# Minibinder variants against a winged helix-turn-helix regulator

The target was a winged helix-turn-helix transcriptional regulator from Actinomycetes.

Target sequence: MASEVRPDQQHLSTSTAPTSAQLHSAAETFAMLATPTRLHLVWLLAQQDRDVGSLAESVGVPVATVSQHLAKLRFTGLVTSHRDGRRQIYSVDDPHVVTLVDQIFRHISPDGTLSPDGSLTAADALARAQATIPAR

Starting binder: SLMGYVKSLDLSDSNKEVIINILVDVKDANAKDPKGDQEKVVSDIYKKHKDDLDKKSRDDIYELLMMVAREVAKKPTVAEKNRVIFQVIDAL

The two are predicted to dock like this:
């Protein structure tokens, strides 16, 4: 019988190692998100469902370019679509995708600086609170 | 090679979108039937989409898709099949 660590020694950081398949799938997903336009599209669709014309207008690129990006995002399963009459409506339905996108942008300040913990965030929050309090 | 051929094709953005949609359908079909005949699966899906392709490009695109089918058929798992398809999509 093999000697094992007892269950009562659990740790807050305990995790199961990822499989090779999980690593490849995650890397492919991140590769598709490593384009600012595709990341912007996913963020917009996390807010609400949209057609390609609305998306193209919001991201400022041609419809054909958005359509190609959306097809790539559909391949990874990040984005789904359905027809509504003549229009194709795109969605981000997976709450895990929504949470991921939310966490990424909460970690990055508007100037693009990373905030790896709360120390920079606390100073930033205080500055914003002072700037946004109405003088009444 | 498959990747060499993909990069050699001069494809419009519209044709690229149609090819990617075909490959998404192939991925979905392979998830439902991992042991299916890949040339037949791809050929059947191509027929559903071919009218959206430029007529001049159809033969070249069909050749590309048959090359994809043959490479995908060599892979023993759905995950490995999907990696071949991903590489083609990423190159488009």

Every structure and binding effect described here was predicted by computer, not measured.

## E17N and K27W

In the starting binder, Glu17 rested against the target's Ser67 and Lys27 against its Phe75. With both replaced, the variant came out behind in the prediction. It had no reliable bound arrangement, so contacts could not explain the loss.

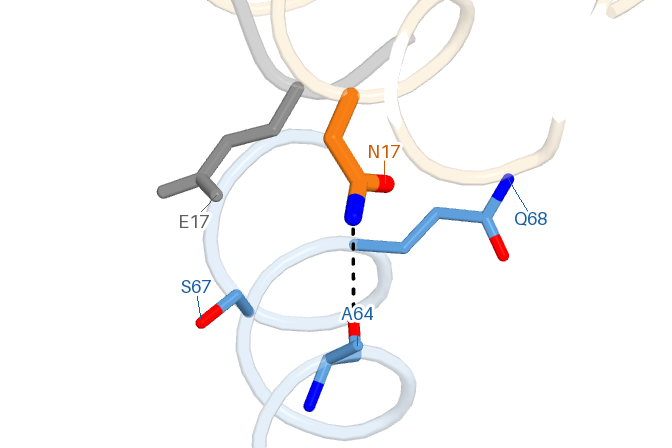
E17N near target Ala64, Ser67 and Gln68, with the old side chain gray, the new one orange and target residues blue. The close-ups each come from a single predicted structure, whose polar contacts are dashed; the description keeps to bonds found in a majority of the models.

## E17A

The same glutamate, in binder helix 2 beside target Ser67, was cut back to alanine. Predicted affinity increased sharply, making this the current lead. Ala17 touched target Ser67 and Gln68, while binder Asp13 gained contact with target Ala64 and Thr65, and binder Val24 with target Arg74. A small, uncharged side chain probably let the helix settle closer.

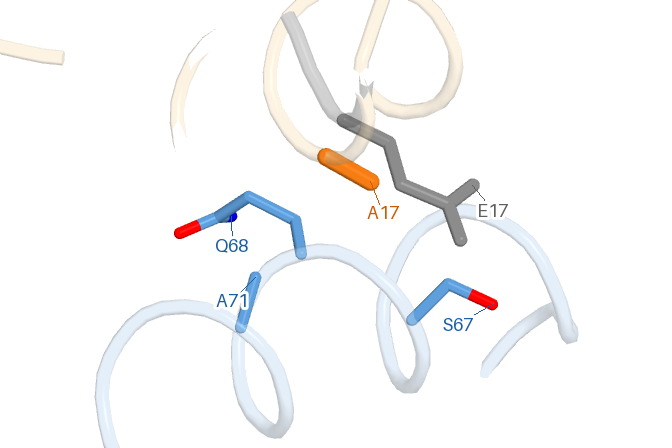
E17A with target Ser67, Gln68 and Ala71.

## N21W

Binder Asn21, which hydrogen-bonded to target Arg74, became tryptophan. The modelled interaction got weaker. The ring lay against target Arg74 and Gln88, but the added surface apparently did not repay the lost hydrogen bond.

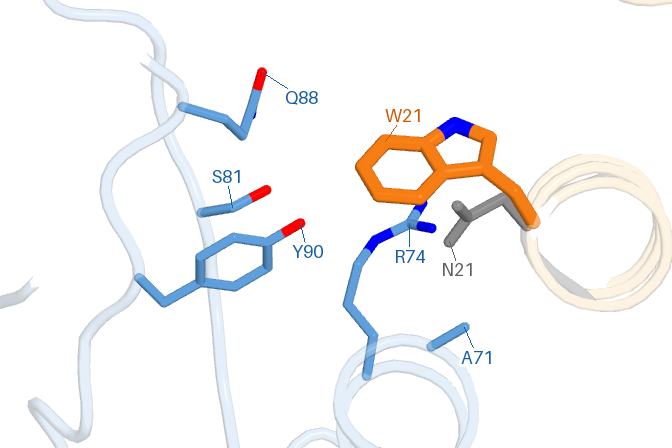
N21W among target residues including Arg74 and Gln88.

## V24R and F86M

Binder Val24 touched target Arg74 and Phe75, while Phe86, in binder helix 5, nestled among target Glu28, Ala31, Met32 and Phe75. Predicted affinity decreased steeply when both were replaced. Arg24 put a positive charge near Arg74, and binder Asn21 lost its hydrogen bond there. Met86 traded Ala31 for target Thr76. Charge repulsion and the missing aromatic ring could both have contributed.

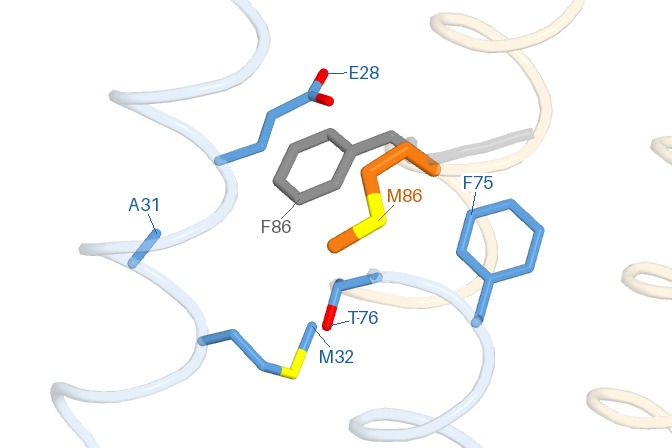
F86M with target Glu28, Ala31, Met32, Phe75 and Thr76.

## F86I

Here binder Phe86 alone was replaced, at its site among target Glu28, Ala31, Met32 and Phe75. The isoleucine variant fell far behind in the prediction and could not be placed on the target with confidence. Hydrophobicity alone seemed insufficient, perhaps because a short, branched side chain cannot cover the same surface as a flat ring.

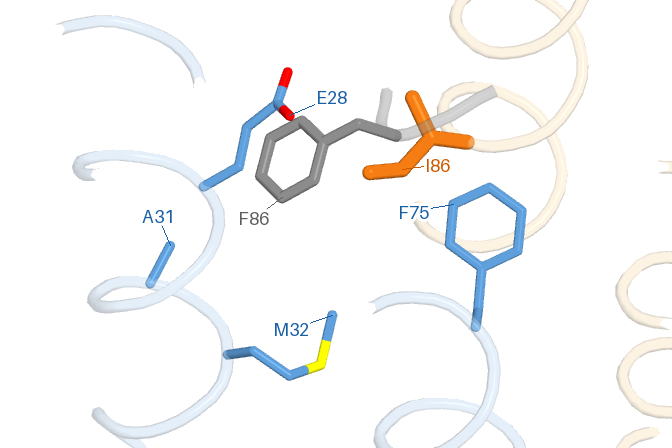
F86I with target Glu28, Ala31, Met32 and Phe75.

## N82H and F86L

Binder Asn82, which only grazed target Phe75, became histidine, and leucine took over Phe86's site. The modelled interaction got much weaker. His82 remained peripheral, while Leu86 kept target Glu28 and Phe75 but lost Ala31 and Met32. Binder Asp13, Arg83 and Ile89 also shed contacts. The smaller residue at 86 was a plausible cause, though it was not tested alone.

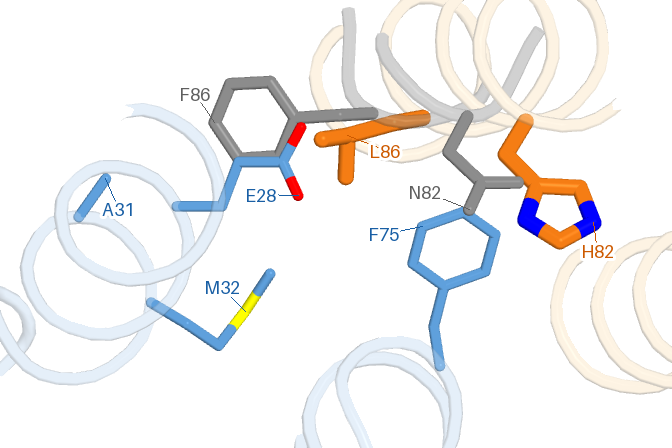
F86L and N82H with target Glu28, Ala31, Met32 and Phe75.

## A17Y and D25Y

Tyrosines replaced binder Ala17, which sat against target Ser67 and Gln68, and binder Asp25, which formed a salt bridge with target Arg74. Predicted affinity decreased. Tyr17 additionally reached target Ala71, but Tyr25 found no lasting partner, and binder Val24 slipped off Arg74. Crowding at 17, the lost charge pair or both may have been responsible.

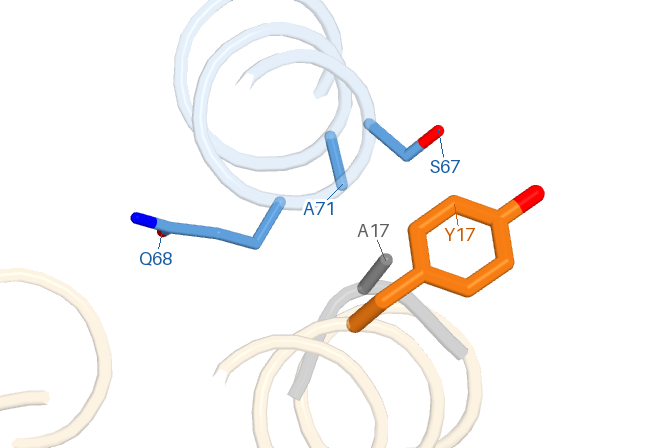
A17Y with target Ser67, Gln68 and Ala71.

## R83H

Arg83, in binder helix 5, leaned on target His24. Histidine here left predicted affinity about the same and was not kept. His83 hydrogen-bonded to target Glu28 instead, apparently an even trade.

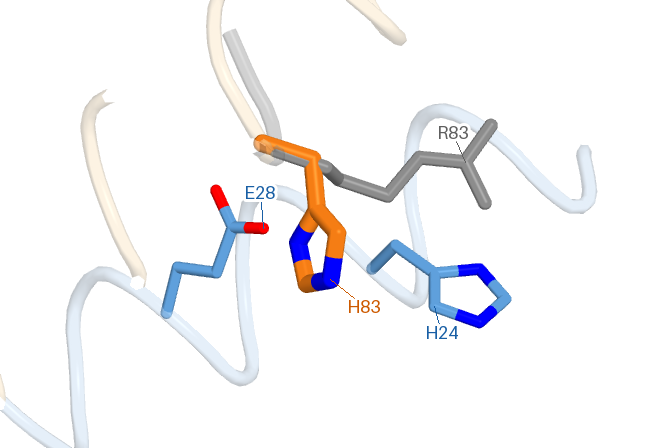
R83H with target His24 and Glu28.

## K16W and K27W

Binder Lys16 and Lys27, touching target Gln68 and Phe75 respectively, both became tryptophan. This variant came out far behind in the prediction, with no dependable complex to inspect. The rigid rings may have been hard to accommodate. Both variants containing K27W lacked a reliable placement, but neither isolated that replacement.

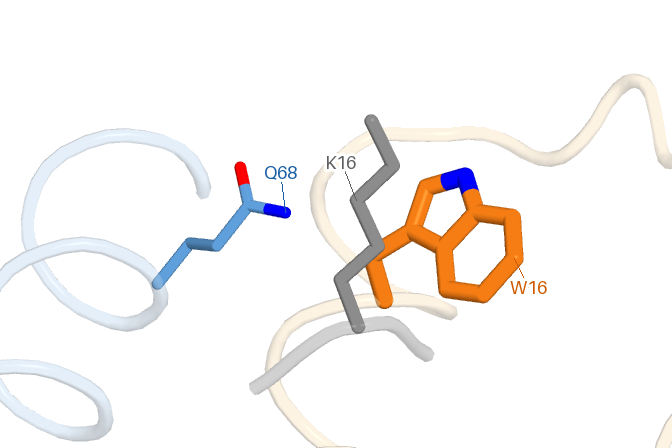
K16W beside target Gln68.

## I85L

Binder Ile85, which lay against target Phe75, was changed to its isomer leucine. The modelled interaction was essentially unchanged, and the current lead stayed. Leu85 still met Phe75, and binder Lys27 gained a hydrogen bond to that residue's backbone. Binder Ile89 lost touch with target Met32, possibly offsetting the gain.

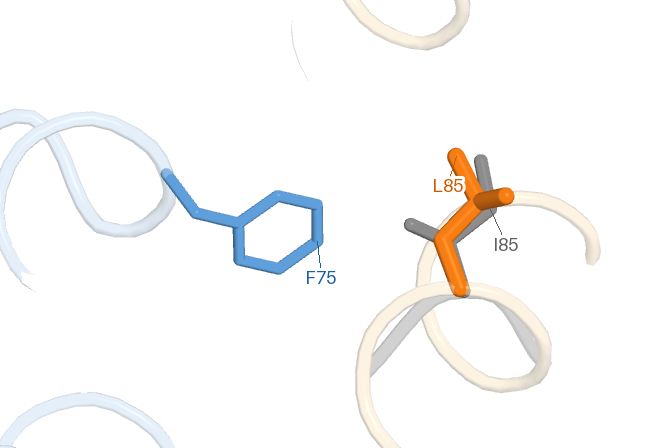
I85L beside target Phe75.

## N82Q and I89Q

Glutamine replaced both binder Asn82, at the fringe of target Phe75, and binder Ile89, which contacted target Met32, Lys72 and Phe75. A large decrease in predicted affinity followed. Gln82 made no consistent contact. Gln89 kept Phe75 and had a backbone hydrogen bond to Lys72, but binder positions 86, 89 and 90 all lost Met32. A polar amide probably suited this hydrophobic patch poorly, although the replacements were not separated.

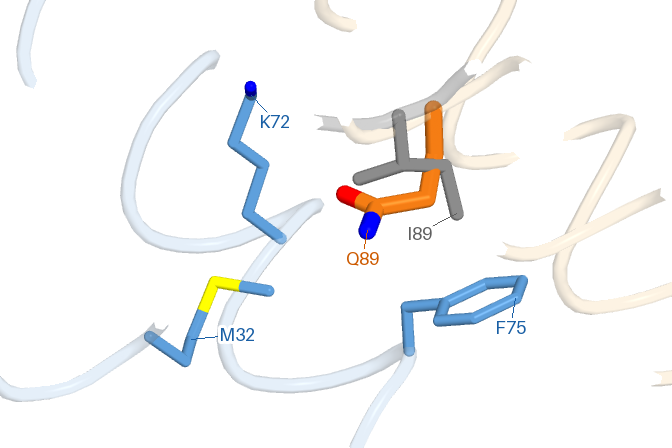
I89Q with target Met32, Lys72 and Phe75.

## I85M

Binder Ile85, next to target Phe75, now became methionine. The modelled interaction got stronger, and I85M joined E17A in the current lead. Met85 stayed on Phe75, whose backbone accepted a hydrogen bond from binder Lys27. Binder Phe86 exchanged target Ala31 and Phe75 for Thr76, and binder Asp13 took over from Lys16 at target Gln68.

Leucine had produced the same Lys27 bond without a benefit, so that bond alone was an unlikely explanation. Methionine's longer, flexible chain may have allowed a better overall fit.

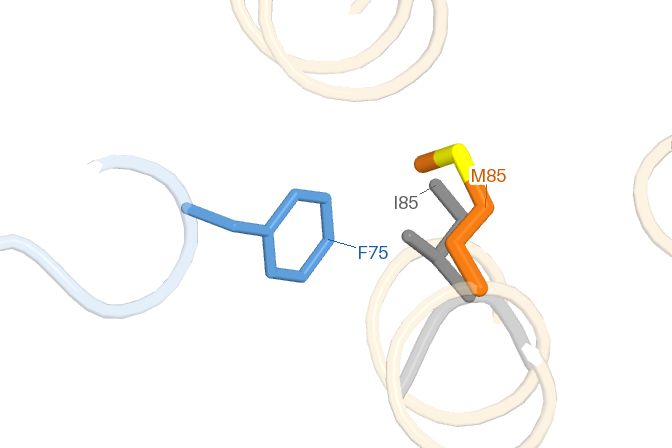
I85M beside target Phe75.

## K27T and F86L

In the current lead, Lys27 touched target Phe75 and bonded to its backbone, while Phe86 met target Glu28, Met32 and Thr76. Replacing both put the variant far behind in the prediction. The binder shifted, with Thr27 hydrogen-bonding to target Arg74 and Leu86 moving onto target Lys72 and Phe75. New salt bridges joined binder Asp28 to Arg74 and binder Asp90 to Lys72. They apparently could not make up for the contacts abandoned at binder positions 13 and 86.

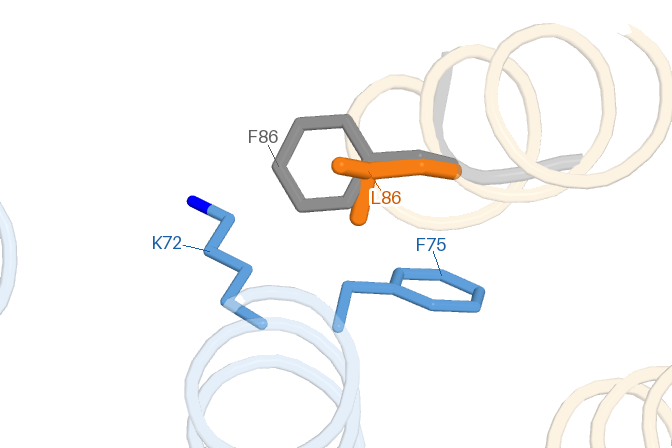
F86L with target Lys72 and Phe75, the old binder overlaid on the new pose.

## D13P and A79P

Prolines replaced binder Ala79, which had no stable target contact, and binder Asp13, which touched target Ala64, Thr65 and Gln68 and hydrogen-bonded to Thr65. Predicted affinity held roughly steady, and neither was carried forward. Pro13 kept only Ala64, but binder Lys16 returned to Gln68 and binder Leu92 made a backbone hydrogen bond to it, perhaps compensating.

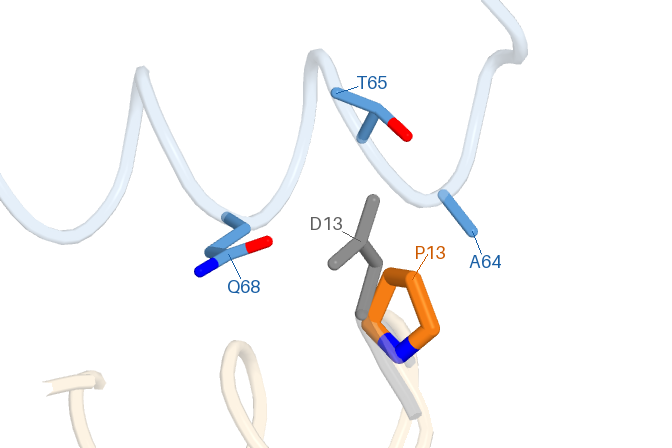
D13P with target Ala64, Thr65 and Gln68.

## D13P and V24I

The same replacement of binder Asp13 was paired with isoleucine for binder Val24, a neighbor of target Arg74 and Phe75. The variant came out about level in the prediction and was set aside. Ile24 kept both neighbors, and Pro13 again touched only target Ala64. Binder Lys16 picked up target Gln68 and binder Asp90 reached target Met32, so gains and losses may have balanced.

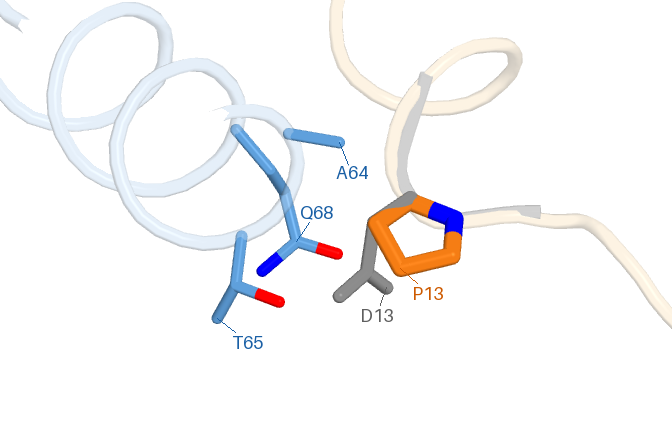
D13P, from the variant with V24I, beside target Ala64, Thr65 and Gln68.

## K27H

Histidine replaced binder Lys27, the hydrogen-bond donor to the backbone of target Phe75. The modelled interaction weakened. His27 still touched Phe75, but the bond disappeared, as did the contact between binder Asp13 and target Gln68. The shorter, stiffer side chain probably could not match lysine's reach.

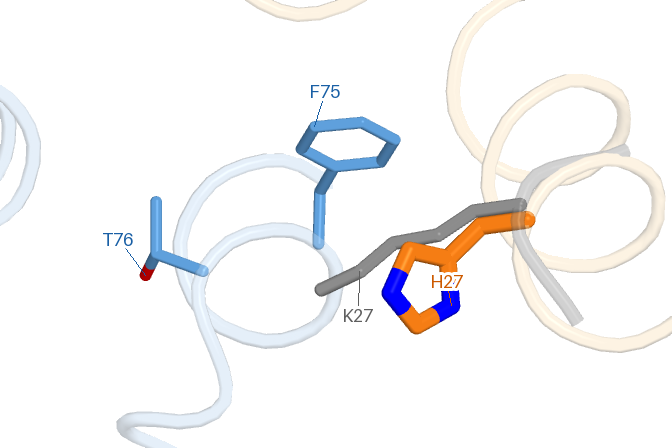
K27H with target Phe75 and Thr76.

## V24I and I89V

Binder Val24, against target Arg74 and Phe75, grew by one carbon, while binder Ile89, against target Lys72 and Phe75, shrank by one. Predicted affinity increased, and this variant became the current lead. Both positions kept their partners, including the backbone hydrogen bond from 89 to Lys72. Binder Phe86 regained Phe75, and binder Asp90 reached target Met32. The pair may have improved the fit around Phe75, but neither replacement was tested alone.

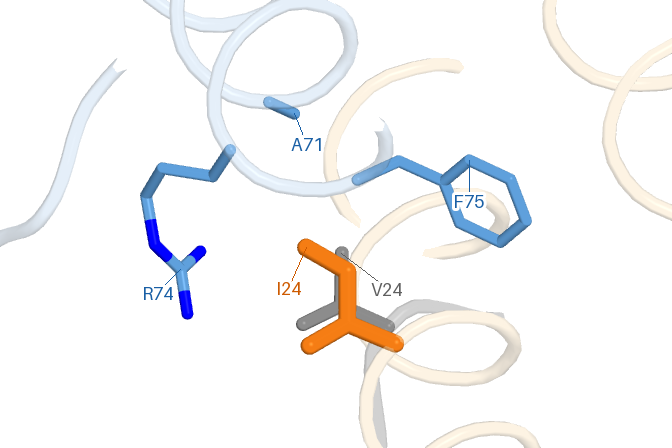
V24I with target Ala71, Arg74 and Phe75.

## E17A, V24I, I85M and I89V together

The best design overall carried these four replacements and came out far ahead of the start in the prediction, with a confidently modelled interface.

Final binder: SLMGYVKSLDLSDSNKAVIINILIDVKDANAKDPKGDQEKVVSDIYKKHKDDLDKKSRDDIYELLMMVAREVAKKPTVAEKNRVMFQVVDAL

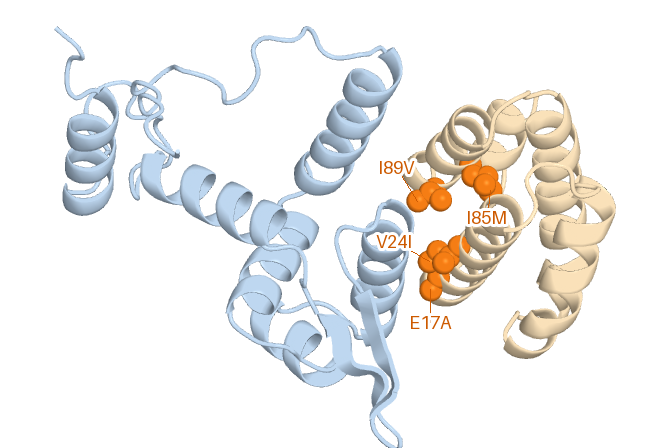
The whole final complex, with the target pale blue, the binder pale orange and side chains that differ from the start as orange spheres.

## What this target wants from a binder

The predictions favored two binder helices enclosing target Phe75 with hydrophobic side chains: Leu23 and Ile24 from helix 2, and Met85, Phe86 and Val89 from helix 5. Phenylalanine at 86, which also reached target Met32, looked especially important, since every variant without it fell far behind.

Along helix 2, they favored a small residue at 17, facing target Ser67 and Gln68, with Ile20 lying against target Ala71 and Lys72. Hydrogen bonds from binder Asn21 to target Arg74, and from the long binder Lys27 to the Phe75 backbone, appeared worth keeping. Binder positions 13, 79 and 83 tolerated the replacements tried.

The predictions argued against tryptophan at binder position 21 and histidine at 27. Paired replacements also suggested, less firmly, avoiding bulky rings at 16, 17 and 27, a polar side chain at 89, and either adding positive charge or removing negative charge near target Arg74.